Q: The target is a Nudix hydrolase domain-containing protein from Eubacteriales, with this sequence: MRSGFALAAKAVIVNGDKVLLLKRSENEMKTSLLYKNEAWDLPGGSIRFHENCTEGLLREITEETSVKVKIVKPLGIFDVIKNQLHMTICTYLCIYKGGEVLLSDEHDAYFWLSIDDAEEMSVPRWILKDMKRAISEL

The starting binder is: DDDDDEFDEDEIDKVKEKIEKKLEKTKSPKDKQALQQLMVVLKALKKGASKSVFKILLDQLKDFIHKKVSKTVKKLIKIVIKMLKKKIDKEDD

This is the structural model for those sequences.
Amino acid sequence: MRSGFALAAKAVIVNGDKVLLLKRSENEMKTSLLYKNEAWDLPGGSIRFHENCTEGLLREITEETSVKVKIVKPLGIFDVIKNQLHMTICTYLCIYKGGEVLLSDEHDAYFWLSIDDAEEMSVPRWILKDMKRAISEL
Amino acid sequence: DDDDDEFDEDEIDKVKEKIEKKLEKTKSPKDKQALQQLMVVLKALKKGASKSVFKILLDQLKDFIHKKVSKTVKKLIKIVIKMLKKKIDKEDD
Repeated sequence: MRSGFALAAKAVIVNGDKVLLLKRSENEMKTSLLYKNEAWDLPGGSIRFHENCTEGLLREITEETSVKVKIVKPLGIFDVIKNQLHMTICTYLCIYKGGEVLLSDEHDAYFWLSIDDAEEMSVPRWILKDMKRAISEL
Repeated sequence: DDDDDEFDEDEIDKVKEKIEKKLEKTKSPKDKQALQQLMVVLKALKKGASKSVFKILLDQLKDFIHKKVSKTVKKLIKIVIKMLKKKIDKEDD
């Protein structure tokens, strides 16, 4: 297997003091190259070759959650390197604009959580960090 | 052989089986999503969680009762809500 490089975008979708968080399906957890056995997720995914980051992010949000958002600005960039894959991930602040959440097969459950509730639910530190940054930027 | 504590593991497993059977048959995306959400809550009930976690899960399920899902799914949501309320009330003792 040769090394691969990819770009992904993730969204912190804010509605008031709450953020939309997702729980990966069992199949998604087992087949993930980077996040095997990690249940918690943010909406988003890999950017296709012909997409700008924001185009790919909006596509993924629509496909995964059916919600409408406004992309406000990037929050940060980080890298995950595992199993011969180097994924660069761009995280964006997004504002919820409507629509009922209807998940794709990649996720089994969703939650609108405040930072405090996310801590109570044992949401991973890397997601909590993004939630805190998003809320601080409004 | 089964323990009859509260909504013991046998009762949780019976509700899980009903959910799984409905998941196999349903073609409704809204039914499927609600049923999958219930499975997450049942896992928490079986494994155990803090009162705060059960309250968060309860609040979410109360929102789901207002979704346009089948009568069977609404009954299952109500059963799991009752399980959560019983767990929360027990923790107050």

A: All structures here are computed, as is every verdict on whether a change strengthens, weakens or maintains binding.

Q: With the starting binder as the reference, what does Pro29Ala + Gln33Thr do in helix 2?

A: The variant ranks lower. Thr33 keeps glutamine's hydrogen bond to the backbone of target Leu103, but both new side chains largely let go of target Leu102. Binder Lys30 now reaches that leucine, while Lys32 loses its salt bridge to target Asp105. Neither mutation can be blamed individually.

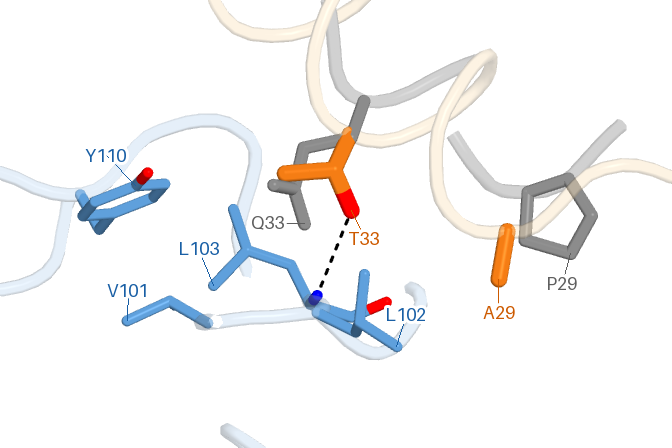
Gln33Thr and Pro29Ala near target Leu102, Leu103 and Tyr110, with old side chains gray, new ones orange and target residues blue. These views use one predicted model apiece and draw its polar contacts as dashes; some don't hold up in repeat predictions, and the text doesn't count them.

Q: What about Ser52Ala + Asp63Glu in helix 3?

A: The pair is predicted to be tolerated, and the reference stays. Alanine rests against target Glu120 as serine does, and neither acid at 63 makes lasting contact.

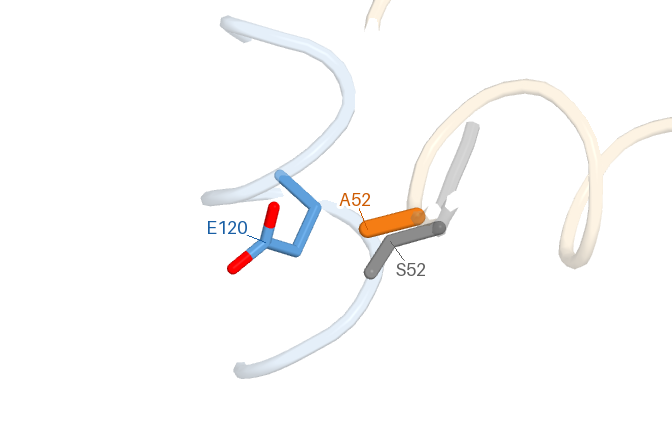
Ser52Ala beside target Glu120.

Q: And Val53Leu + Gln60Arg, also in helix 3?

A: Predicted binding is much weaker. In the reference, Val53 meets target Met121, and Gln60 lies against target Phe111 while hydrogen bonding to the Tyr110 backbone. Larger side chains may crowd these sites, but the variant has no reliable placement to show it.

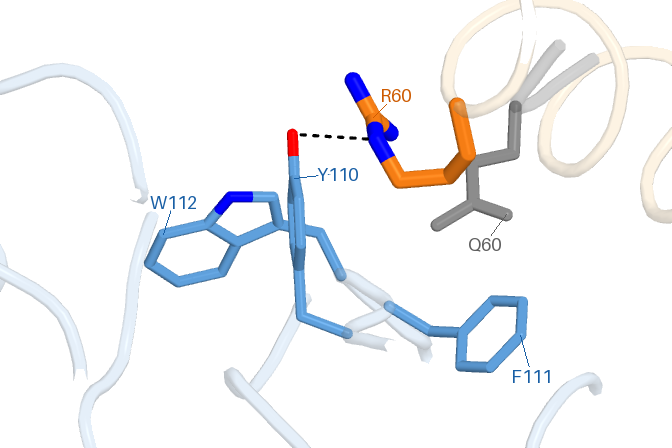
Gln60Arg with target Tyr110, Phe111 and Trp112.

Q: How does Ser50Tyr + Gln60Met + Phe64Tyr fare?

A: It scores far below the reference. Met60 still touches target Phe111 but cannot make glutamine's hydrogen bond. Tyr64 stays against target Tyr110, and Tyr50, in a loop, finds no steady partner. Binder Val40 also leaves target Ala109, and Lys43 loses its salt bridge to target Glu26, suggesting that helix 2 is disturbed too.

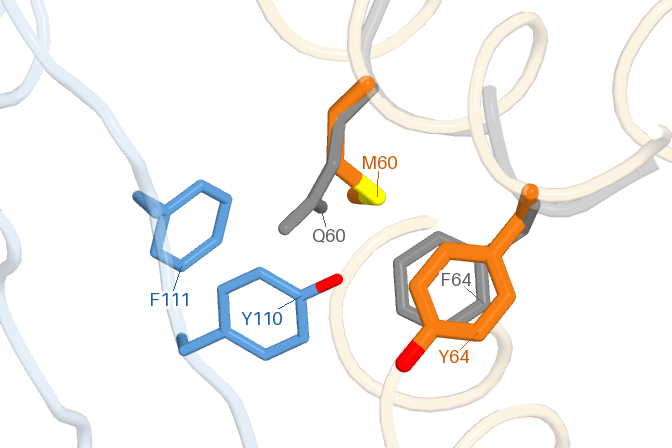
Gln60Met and Phe64Tyr by target Tyr110 and Phe111.

Q: What happens with Ser50Ala + Ile56Thr?

A: This is predicted to be very damaging. Ile56, in helix 3, lies across target Asp117 and Met121; the smaller, polar threonine hydrogen bonds to Asp117 but gives up Met121. Ala50 settles against target Glu120, while helix 2 loses contacts with target Leu102, Asp105 and Ala109. The new hydrogen bond may be poor compensation for lost nonpolar packing.

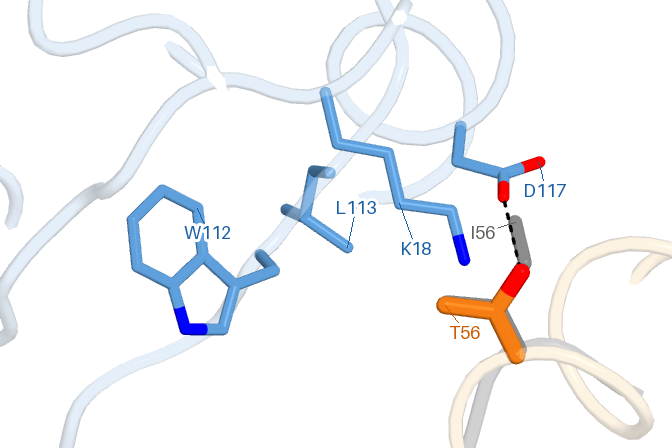
Ile56Thr near target Leu113 and Asp117, with the old binder overlaid on the new pose.

Q: And Gln36Lys + Gln60Ala, one in each of those helices?

A: It ranks higher and becomes the reference. Lys36 trades glutamine's hydrogen bond to target Asp108 for a salt bridge with Asp105, taking over from binder Lys32, and still leans on Asp108. Positive charge plausibly suits this acidic stretch. Ala60 keeps contact with target Phe111, so glutamine's hydrogen bond there appears dispensable. Binder Gln33 also gains a hydrogen bond to the target's Asp108 backbone.

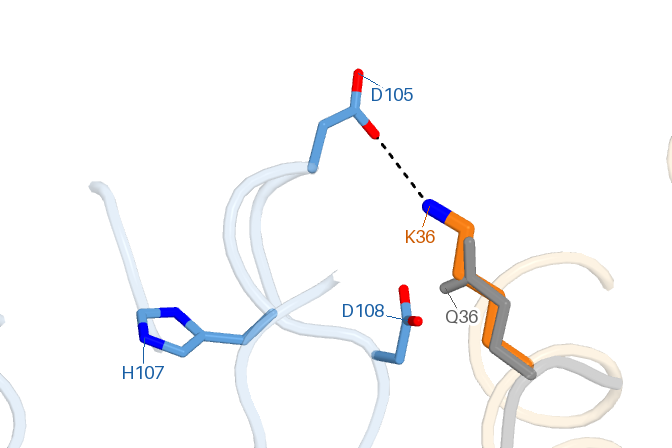
Gln36Lys among target Asp105, His107 and Asp108.

Q: What does Val53Leu + Phe64Tyr do on that background?

A: It ranks much lower. Leu53 still meets target Met121 and Tyr64 still meets target Tyr110, while binder Gln33 moves its hydrogen bond from the target's Asp108 backbone to that of Val101. These modest changes do not explain so large a drop.

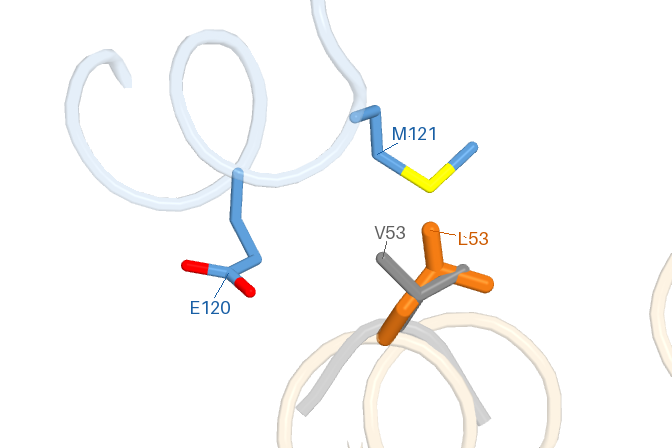
Val53Leu next to target Glu120 and Met121.

Q: How about Lys36Glu + Leu57Tyr + Ala60Arg?

A: Predicted binding is far weaker. Glu36 forfeits the salt bridge to target Asp105 and brings negative charge near Asp108, a likely repulsion. In helix 3, Tyr57 adds target Met121 to leucine's Phe111 contact, and Arg60 hydrogen bonds to target Tyr110. These additions do not rescue the variant, and their bulk may carry its own cost.

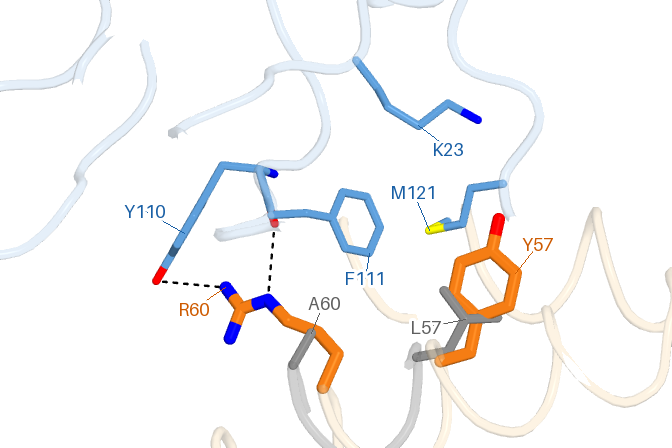
Leu57Tyr and Ala60Arg around target Tyr110, Phe111 and Met121.

Q: What comes of Gln37Ser + Ser50Asp?

A: The variant scores well below the reference. Gln37, in helix 2, covers target Ala109 and hydrogen bonds to the Tyr110 backbone in a target strand. Serine seems too short for either job and only grazes the surface. Asp50 has no steady contact, though it adds an acid where serine brushes target Glu120.

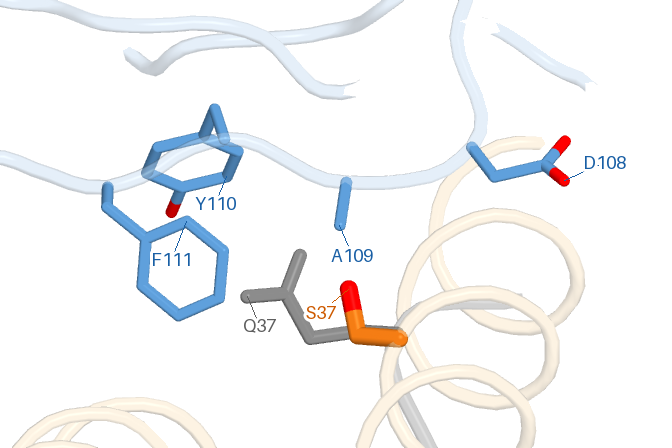
Gln37Ser facing target Asp108, Ala109 and Tyr110.

Q: And Ser50Ala + Ala60Tyr + Phe64Ile?

A: The combination is predicted to be strongly damaging. Tyr60 spreads over target Tyr110 and Phe111 and hydrogen bonds to the Tyr110 backbone, but binder Gln37 loses its own bond to that backbone, perhaps displaced. Ile64 drops phenylalanine's contact with the Tyr110 ring, and Ala50 has no lasting partner.

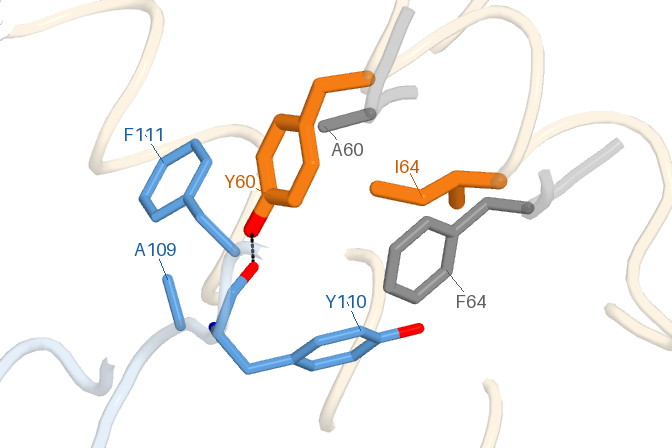
Ala60Tyr and Phe64Ile with target Ala109, Tyr110 and Phe111.

Q: What is the result of Gln33Ser + Phe64Trp?

A: It ranks lower. Trp64 keeps an aromatic ring against target Tyr110 and adds a hydrogen bond to it. Ser33, however, gives up glutamine's backbone hydrogen bonds and its packing against target Leu103 and Tyr110, which may outweigh that gain.

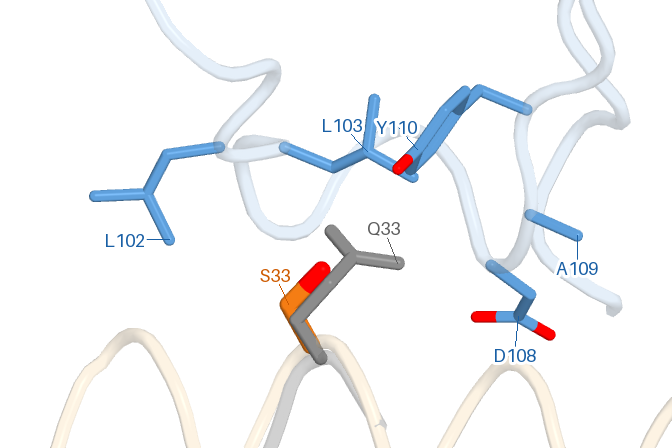
Gln33Ser near target Leu102, Leu103, Asp108 and Tyr110.

Q: How does Val40Ala + Val53Ala + Phe64Leu compare?

A: Predicted binding falls sharply. Ala40, in helix 2, only skims target Ala109, Ala53 hardly reaches target Met121, and Leu64 comes away from target Tyr110. Each mutation removes nonpolar surface, and the losses probably add up.

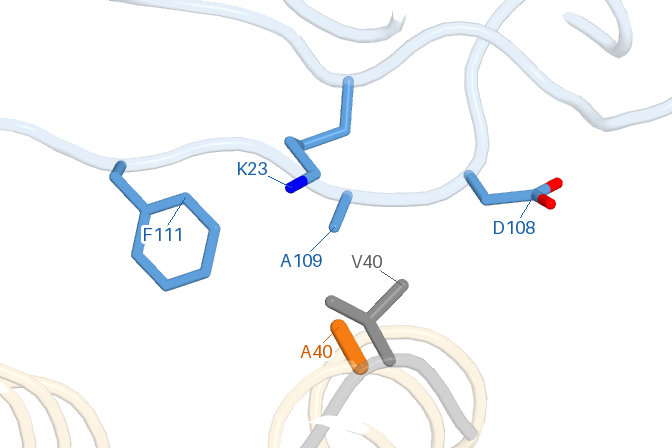
Val40Ala by target Lys23, Ala109 and Phe111.

Q: What about Gln33Glu + Lys36Glu + Val53Thr?

A: It scores far below the reference, with no trustworthy pose from which to read contacts. The new glutamates would face the loop carrying target Asp105, so repulsion is plausible. Thr53 would also put a hydroxyl where valine meets target Met121.

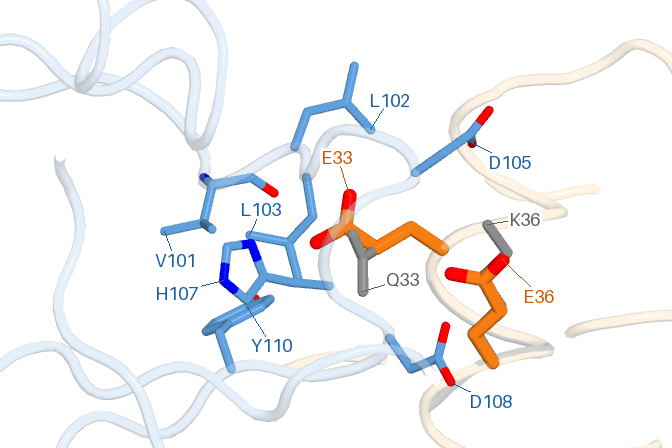
Gln33Glu and Lys36Glu near target Leu103, Asp105 and Asp108, with the variant overlaid on the earlier design's pose.

Q: And Lys30Arg + Val40Gln + Ile56Phe?

A: This ranks far lower, and its placement is uncertain. Arginine could in principle keep Lys30's salt bridge to target Glu100. Polar glutamine may suit target Ala109 less than valine does, and phenylalanine may be too bulky against target Asp117 and Met121.

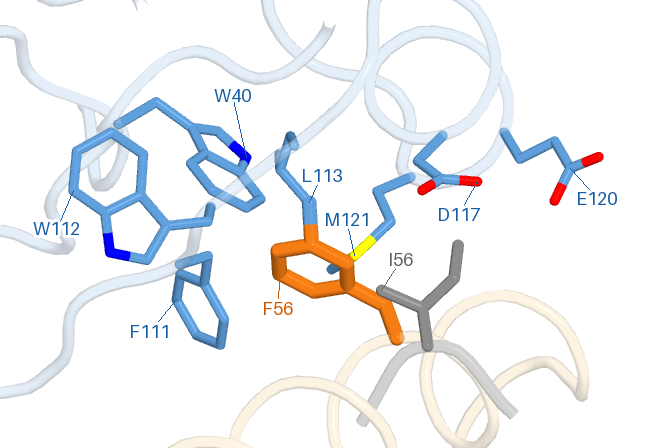
Ile56Phe with target Phe111, Asp117 and Met121.

Q: What does Lys30Arg + Gln33Thr + Leu57Met do?

A: It is predicted to be advantageous and becomes the reference. Arg30 keeps the salt bridge to target Glu100 and also lies along Glu100 and Leu102. Thr33 holds target Leu103 and Tyr110, losing only the bond to the Asp108 backbone, which now pairs with binder Gln37's backbone. Flexible Met57 retains target Phe111. Binder Lys36 exchanges its salt bridge for hydrogen bonds to the backbone of target Ser104 and His107. Arg30 and Thr33 each appear in lower-ranking variants too, so the credit belongs to the combination.

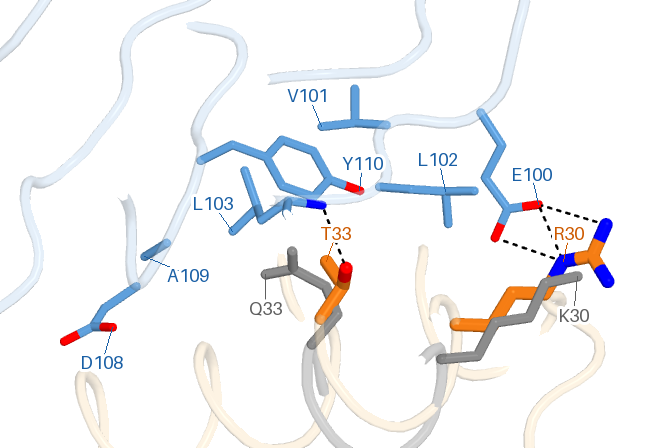
Gln33Thr and Lys30Arg along target Glu100, Leu102, Leu103 and Tyr110.

Q: From there, how does Thr33Ser + Val40His fare?

A: Predicted binding is weaker. Ser33 touches target Leu102 but loses Leu103 and Tyr110, along with the backbone hydrogen bond, suggesting that threonine's methyl helps seat the residue. His40 keeps target Ala109 and trades Asp108 for Lys23 and Phe111, while binder Pro29 slips off target Leu102.

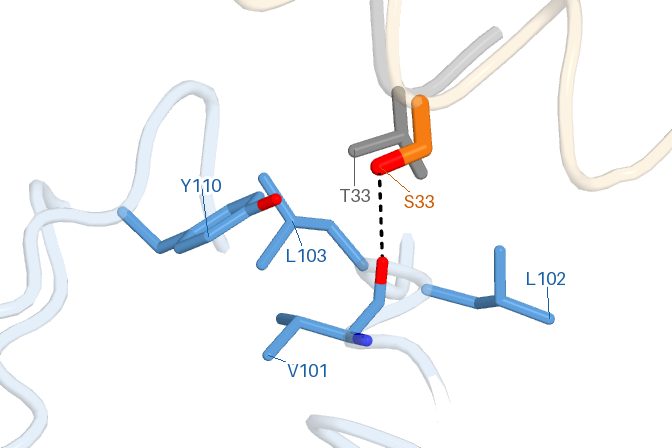
Thr33Ser beside target Leu102, Leu103 and Tyr110.

Q: Which design comes out best?

A: The one carrying Lys30Arg + Gln33Thr + Gln36Lys + Leu57Met + Gln60Ala, which ranks above the start and has a confidently predicted interface: DDDDDEFDEDEIDKVKEKIEKKLEKTKSPRDKTALKQLMVVLKALKKGASKSVFKIMLDALKDFIHKKVSKTVKKLIKIVIKMLKKKIDKEDD

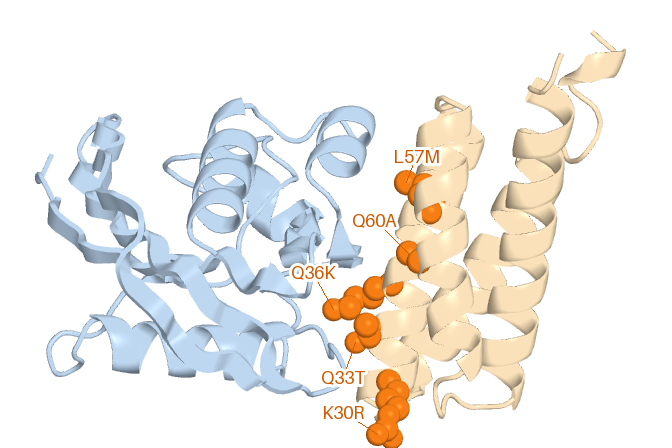
The final complex, with the target pale blue, the binder pale orange and side chains that differ from the start as orange spheres.

Q: What does this target want from a binder?

A: The predictions favor a helix 2 that follows the target from Glu100 to Tyr110, bonding to its exposed backbone and offering positive charge to its acids. That means Arg or Lys at 30, Lys at 36, and Lys43 facing target Glu26. Thr or Gln at 33 and Gln37 supply hydrogen bonds, while Pro29 and Val40 cover target Leu102 and Ala109.

On helix 3 they favor closely fitting nonpolar side chains: Val53 and Ile56 against target Met121, Met or Leu at 57 and a small Ala60 against Phe111, and Phe64 against Tyr110. Positions 52 and 63 accept the mild changes tried.

They disfavor acids at 33 and 36, serine at 33 or 37, bulk at 60, aliphatic replacements for Phe64, and changes in size or polarity at 40, 53 and 56. Every variant altering Ser50 also ranks far lower. Since mutations always come in groups, each preference is an inference, and extra contacts alone do not ensure stronger predicted binding.